# Reshaping an antibody Fv against a plasmid stabilization protein

The target is a bacterial plasmid stabilization protein: MNSAKFDPEAQAEFLSAVMYYEKCQEGLGRRFRLLVESAVQKIVESPFIYRTLKAPFRRYLLPKFPYSIIYSIEPDHIRIIAVAHNKRKPGYWSNRFQNLQKSSDK

The starting antibody Fv is: VH: QVQLQQSGAELAKPGASVNLSCKASGYTFTKYVMHWVKQRPGQGLEWIGYIDLSLDIISYNQQFKDKATLTADKSSSTAYMQLSRLTYEDSSVYYCARPLSDEIKEMFAMGVWGTGTTVTVSS VL: DVLMTQIPLSLPVSLGDQASISCRSSQNLSQFEWFIFREWYLQKPGQSPKLLIYKVSNRASGVPDRFSGSGSGTDFTLKISRVEAEDLGVYYCFQGDVLSATFGSGTKLEIK

This is the structural model for those sequences.
């Protein structure tokens, strides 16, 4: 409940998006980073209120940027599966859940 | 073998410009960022900036934004740094450096360094 | 602008001593530890810098296990469990994010 963990691919997506927006406009990458951080805090505080996709996936739609945070609720943390541009193929991140599911099966 | 071969020493007058080169070999040049680092005689390291050839992004330390210009020639696998409006404080050794990997999460893990180019600014 | 302080500036040791070098930033850079790059470099006289530790605690290939890195938040530390002659030189911390980065001022590790 009190923490979020980013999948490695989600970390890379986030870092790349920060660099991209800063290239577009000085300071915009920093604003994007702050918005994602705020969104993750909101998800951790109220993980069940945001849109359910196909189970176990949920989506938080980021304000002001064409990005969504794809996450799942694990027994002891929130798993951030993707920092996904809204124009990418829906569900492109779905195989990531399977790769980490065995670590949660203890 | 991964190598970064830097150009030879430069002697320049105040107010001039110099163009330093860093030729890469032994890897796919366009997959990795290239960093530039300054070191004045007897002093510490200063990060100048990087050029990311895969994303076409250049980032500068604010202190060097009006001093250094980073470019690259992909066909010759060579990174360049132009230093403009030279002053005596620009007399330094300048290094190019590449990360250990092409992964963005390790882009500042500068594991491969050139041998440095000495720039001397004198009248 | 984030200020970074590296301490100590000079660290005299005897061979075999333990050594510890620290860097501190004036502000937390991110709530996500993986967003912030934190590295350690060694520069021996007349040589280019050499990467020792990246991403806080990962040893670069060929770096002896007597070197270790740790830290979180505003502070990170390099430790050398038993200083050897080949370890002498100037150590630099490095910190930043994909938008900007900086080196610490350096710590000269030298024989007492």
């Amino acid at each position: 409940m009190n923490s979020a963990k980013f999948d490695p691919e989600a970390q890379a997506e986030f870092l790349s998006a920060v660099m991209y927006y800063e290239k577009c406009q000085e300071g915009l990458g920093r604003r994007f980073r702050l918005l994602v951080e705020s969104a993750v805090q909101k998800i951790v505080e109220s993980p069940f209120i945001y849109r359910t996709l196909k189970a176990p996936f949920r989506r938080y739609l980021l304000p002001k940027f064409p990005y969504s945070i794809i996450y799942s609720i694990e027994p002891d943390h929130i798993r951030i599966i993707a920092v996904a541009h809204n124009k990418r193929k829906p569900g492109y991140w779905s195989n990531r859940f399977q790769n980490l599911q065995k670590s949660s099966d203890k | 073998q991964v190598q970064l071969q830097q150009s030879g020493a430069e002697l320049a007058k105040p107010g001039a410009s110099v163009n330093l080169s860093c030729k890469a070999s032994g890897y796919t040049f366009t997959k990795y960022v290239m960093h530039w680092v300054k070191q004045r005689p007897g002093q510490g390291l200063e990060w100048i900036g990087y050029i990311d050839l895969s994303l076409d992004i250049i980032s500068y330390n604010q202190q060097f934004k009006d001093k250094a210009t980073l470019t690259a020639d992909k066909s010759s696998s060579t990174a360049y740094m132009q230093l403009s409006r030279l002053t005596y404080e620009d007399s330094s050794v300048y290094y190019c450096a590449r990360p250990l990997s092409d992964e963005i999460k390790e882009m500042f893990a500068m594991g491969v360094w050139g041998t440095g180019t000495t720039v001397t600014v004198s009248s | 602008d984030v200020l970074m302080t590296q301490i100590p500036l000079s660290l005299p040791v005897s061979l075999g001593d333990q050594a510890s070098i620290s860097c501190r930033s004036s502000q937390n850079l991110s709530q996500f530890e993986w967003f912030i790059f934190r590295e350690w470099y060694l520069q021996k006289p007349g040589q280019s810098p050499k990467l020792l530790i990246y991403k806080v605690s990962n040893r670069a290939s060929g770096v002896p296990d007597r070197f270790s890195g740790s830290g979180s938040g505003t502070d990170f530390t390099l430790k050398i469990s038993r200083v050897e002659a080949e370890d002498l030189g100037v150590y630099y911390c490095f910190q930043g994010d994909v938008l900007s980065a900086t080196f610490g001022s350096g710590t000269k590790l030298e024989i007492k």

Every structure and effect on binding here is a computational call, based on how favorable a predicted interface looks, with nothing measured. Residues are numbered sequentially along each chain. Antibody residues carry VH or VL, and unprefixed residues belong to the target.

The site is mostly helical. VH CDR-H2 and CDR-H3 gather around M19, while VL CDR-L1 covers a hydrophobic patch formed by F6, F14, L15, V18 and V40, bordered by R33 and E37. Each trial is compared with the template, the best design so far.

## Trial 1: VH K105N + VL L99V

VH K105, in CDR-H3, hydrogen-bonds to Q11, and VL L99, in CDR-L3, rests against V18, E22 and R30. Once both replacements are introduced, the predicted interaction strengthens, and the variant becomes the template.

VH N105 only grazes Q11 and L15, VL V99 keeps just E22, and VH D52 now meets M19. Shorter side chains may let the loops settle better, but neither replacement can be credited alone.

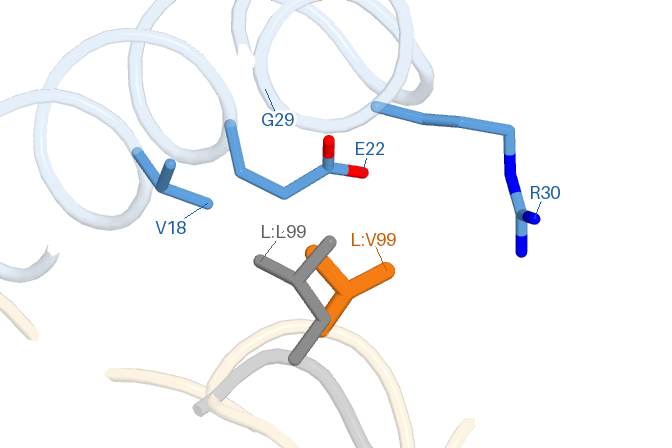
VL L99V near V18, E22 and R30, with the old side chain gray, the new one orange and target residues blue. Dashes in these pictures mark polar contacts in a single prediction; a bond that most other predictions lack is treated as absent in the text.

## Trial 2: VH L55Y + VL F32Y

VH L55, in CDR-H2, touches M19, while VL F32, in CDR-L1, nestles among F6, F14, E37 and V40. Predicted binding with this pair worsens.

VH Y55 merely brushes S16 and M19, VL Y32 loses F14 and V40, and neighboring CDR-L1 contacts slip. A hydroxyl may be costly in that hydrophobic patch, though either tyrosine could be responsible.

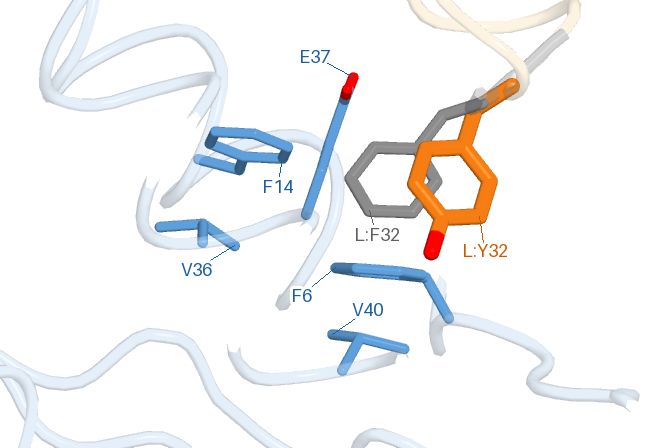
VL F32Y with F6, F14, V36, E37 and V40.

## Trial 3: VH I104F + VL S30V

VH I104 lies against A12, L15, S16 and M19, and VL S30 hydrogen-bonds to E37. What this variant is predicted to do to binding is reduce it sharply.

No reliable pose emerges. Phenylalanine adds bulk and valine removes a hydroxyl, but this trial cannot separate their effects.

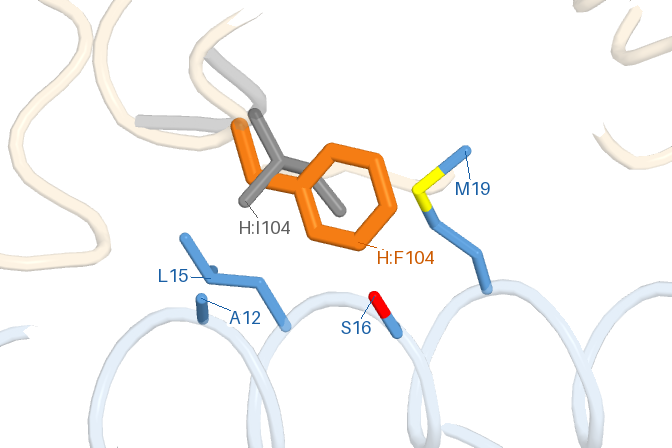
VH I104F, laid onto the template's pose, with A12, L15, S16 and M19.

## Trial 4: VL W34Y

VL W34 spreads its indole across F6, Q11, F14 and L15. The modeled complex suggests that tyrosine here greatly loosens binding.

The Fv can no longer be placed with confidence. A smaller ring with a polar tip probably cannot cover the same surface, even though it is aromatic.

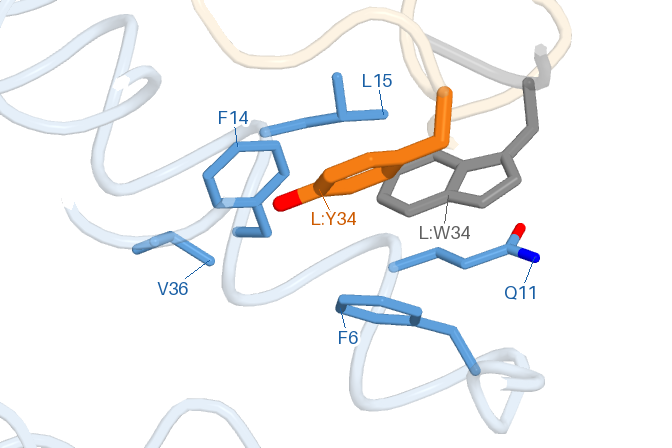
VL W34Y, laid onto the template's pose, with F6, Q11, F14, L15 and V36.

## Trial 5: VH Y50L + VL Q31H

VH Y50 leans on M19, and VL Q31 touches E37 and makes a backbone hydrogen bond with it. Against the template, the variant loses on predicted affinity.

VL H31 preserves those interactions, whereas VH L50 and VH D52 both lose M19. This points tentatively to the missing tyrosine, since aromatic rings pair well with methionine.

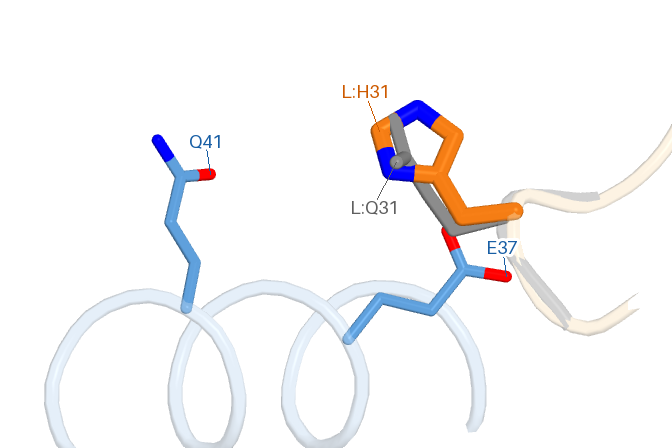
VL Q31H beside E37 and Q41.

## Trial 6: VH I104F

The replacement at VH I104, which touches A12, L15, S16 and M19, now comes alone. The variant's affinity is estimated to be far lower than the template's.

Again there is no dependable pose, so this replacement could by itself account for trial 3. The rigid ring is probably too large to sit so close to the helix.

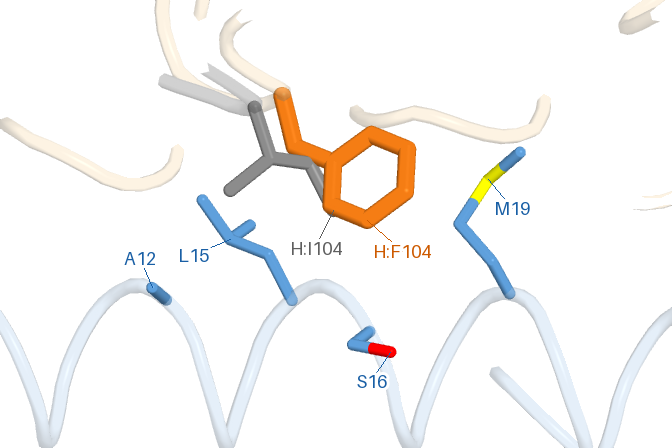
VH I104F with A12, L15, S16 and M19.

## Trial 7: VH E106Y

VH E106, in CDR-H3, has no lasting contact with the target. Once tyrosine is introduced, the predicted interaction strengthens, and the replacement joins the template.

VH Y106 has no lasting contact either, although VL F37 now reaches L15. The contacts do not really explain the gain, which may reflect a changed loop shape or the removal of a charge.

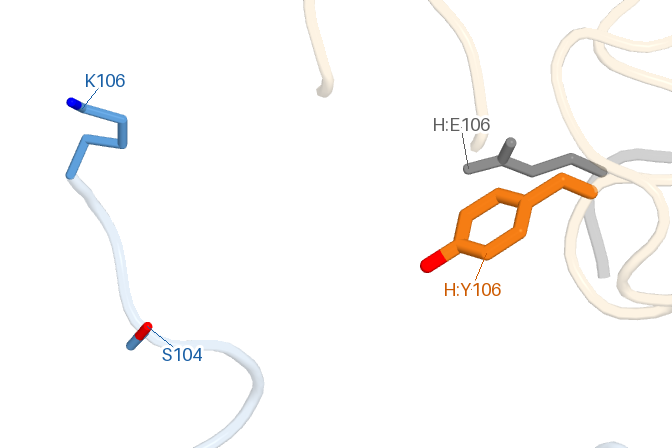
VH E106Y with the target's S104 and K106.

## Trial 8: VH I57P

VH I57, in CDR-H2, spans M19 and K23. Predicted binding with proline worsens.

VH P57 keeps K23 but loses M19. Its compact ring probably lacks the reach, and may also constrain the backbone.

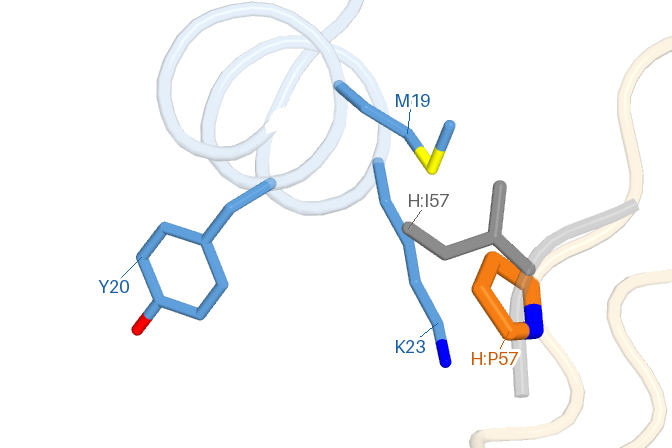
VH I57P near M19, Y20 and K23.

## Trial 9: VH L55Y + VL V99L

VH L55 touches M19, and VL V99, here returned to leucine, touches E22. The variant is expected to reduce binding.

VH Y55 trades M19 for a hydrogen bond to S16, VL L99 regains V18, and VH D56 forms a salt bridge with K23. Meanwhile, VL F32 loses V36 and VL F37 loses L15. The added interactions apparently do not repay the lost packing, though blame cannot be assigned to one replacement.

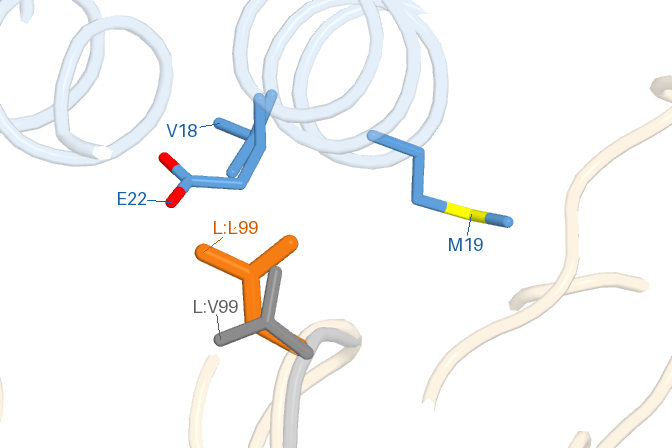
VL V99L with V18, M19 and E22.

## Trial 10: VL L29F

VL L29 makes a backbone hydrogen bond with R33. The modeled complex suggests that phenylalanine leaves binding essentially unchanged, so the template stays.

VL F29 has no persistent contact and VL F37 leaves L15, while VL Q31 gains a hydrogen bond to the backbone of E37. The side chain at VL 29 probably contributes little.

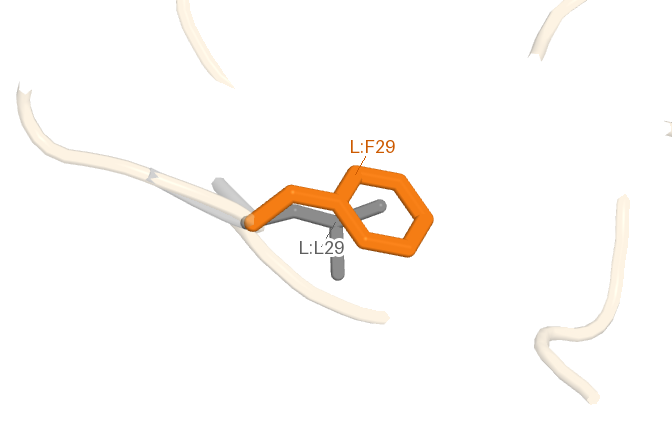
VL L29F, with no target residue close enough to be drawn.

## Trial 11: VL V98A

VL V98, in CDR-L3, contacts L15, V18 and M19. The alanine variant roughly ties on predicted affinity and is not carried forward.

VL A98 retains only M19, and VL W34 loses L15. These losses seem affordable, a reminder that contacts differ in importance.

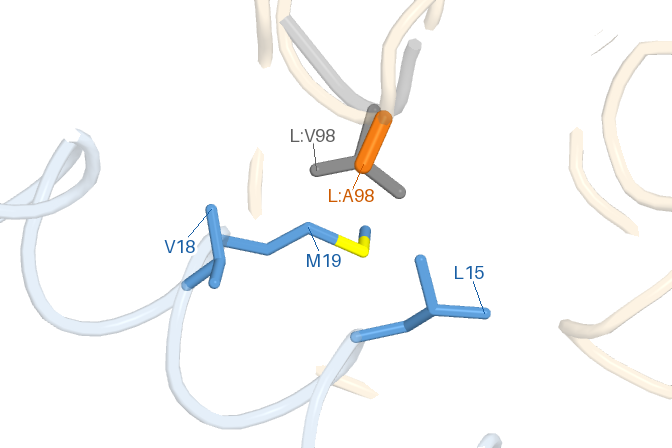
VL V98A facing L15, V18 and M19.

## Trial 12: VL S30D

VL S30 hydrogen-bonds to E37. With aspartate, affinity is estimated to be far lower than the template's.

VL D30 disengages, and CDR-L1 also loses contacts with R33, V36 and L15. The likely cause is loss of the hydroxyl, which valine also lacked, compounded here by repulsion from E37.

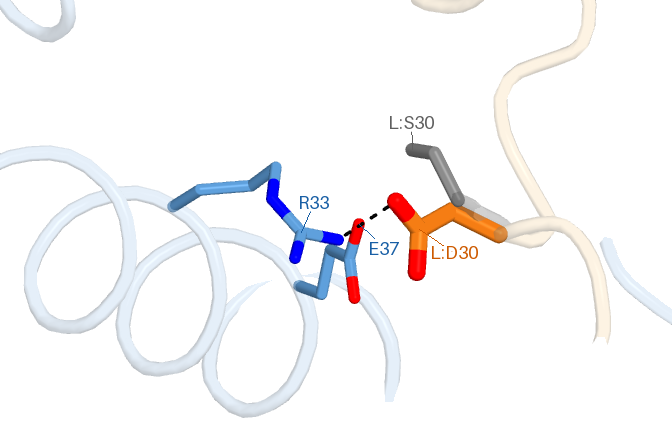
VL S30D near R33 and E37.

## Trial 13: VH L55Y + VH I57F

VH L55 and VH I57 both touch M19, and the latter also reaches K23. Once both become aromatic, the predicted interaction persists largely unaltered, and the template stays.

VH Y55 hydrogen-bonds to S16 and makes a backbone hydrogen bond with K23, VH F57 adds E22, and VL V98 loses M19. Both new rings keep hold of M19, which may be why this pair is tolerated.

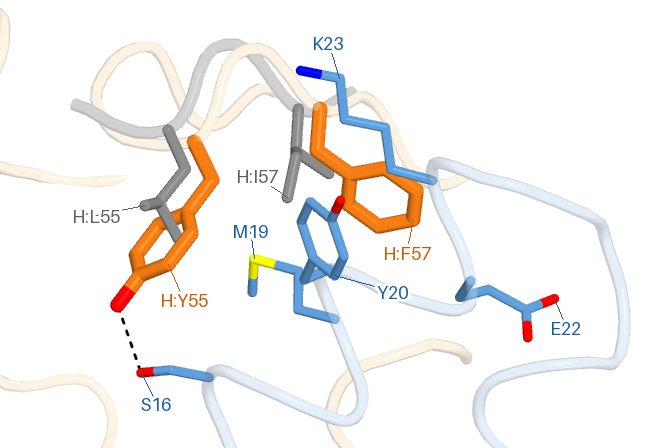
VH L55Y + VH I57F with S16, M19, Y20, E22 and K23.

## Trial 14: VL F32Y + VL F37Y

VL F32 sits among F6, F14, V36, E37 and V40, and VL F37 touches L15. Predicted binding with the two tyrosines worsens greatly.

The pose shifts, leaving VL Y32 against Q41 and VL Y37 without a stable partner. As in trial 2, the patch seems to disfavor a hydroxyl, although VL F32Y is never tested alone.

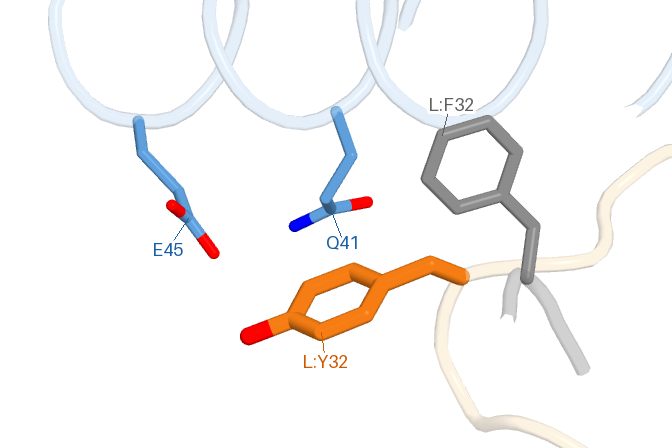
VL F32Y with Q41 and E45, the template laid onto the new pose.

## Trial 15: VH S54K + VL L29F

VH S54, in CDR-H2, has no regular target contact, while VL L29 makes its backbone hydrogen bond with R33. The pair is predicted to do essentially nothing to binding, so the template stays.

VH K54 finds no partner, VL F29 keeps the backbone bond this time, and VL F37 loses L15. Both side chains probably lie outside the main interface.

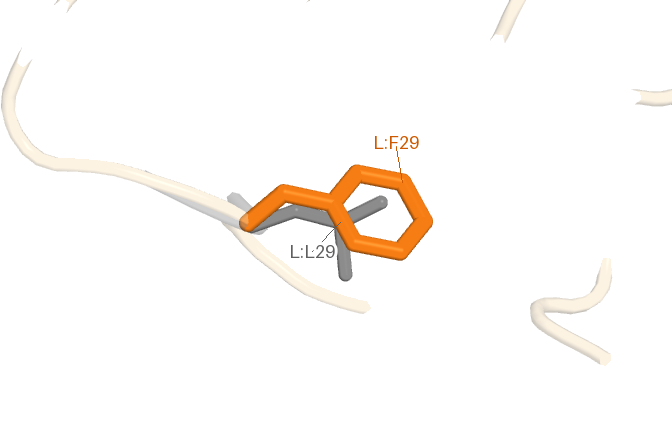
VL L29F, with no target residue near enough to be shown.

## The resulting design

The best design carries VH K105N + VH E106Y + VL L99V: VH: QVQLQQSGAELAKPGASVNLSCKASGYTFTKYVMHWVKQRPGQGLEWIGYIDLSLDIISYNQQFKDKATLTADKSSSTAYMQLSRLTYEDSSVYYCARPLSDEINYMFAMGVWGTGTTVTVSS VL: DVLMTQIPLSLPVSLGDQASISCRSSQNLSQFEWFIFREWYLQKPGQSPKLLIYKVSNRASGVPDRFSGSGSGTDFTLKISRVEAEDLGVYYCFQGDVVSATFGSGTKLEIK

Its predicted binding is far better than the starting Fv's, and its modeled interface is moderately confident. VH N105 now touches A12 and hydrogen-bonds to the backbone of P8.

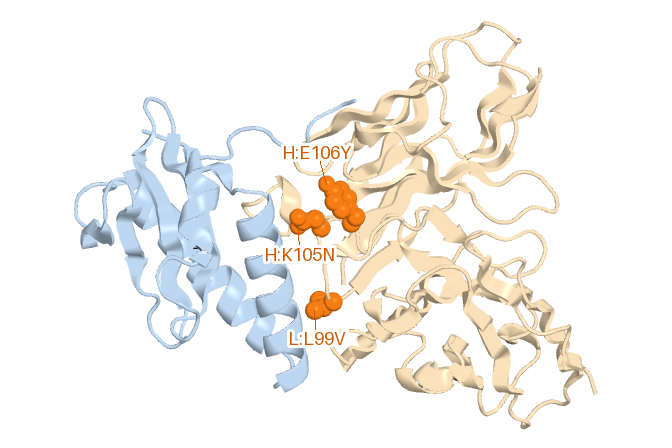
The whole final complex, target pale blue and binder pale orange, with side chains that differ from the start as orange spheres.

## What this target wants

The predictions favor hydrophobic aromatics over the patch around F6, F14 and L15: tryptophan at VL 34, probably phenylalanine at VL 32, and the untested VL F35 alongside. Beside E37, they favor a small hydrogen-bond donor at VL 30.

Around M19, they favor isoleucine at VH 104, a hydrophobic side chain with enough reach at VH 57, and tentatively tyrosine at VH 50. Tyrosine is also preferred at VH 106, as is the combination of VH N105 and VL V99. VL 29, VL 98 and VH 54 tolerate the replacements tried.

The predictions argue against a bulky ring at VH 104, proline at VH 57, an acid facing E37, and tyrosine in place of the CDR-L1 aromatics tested.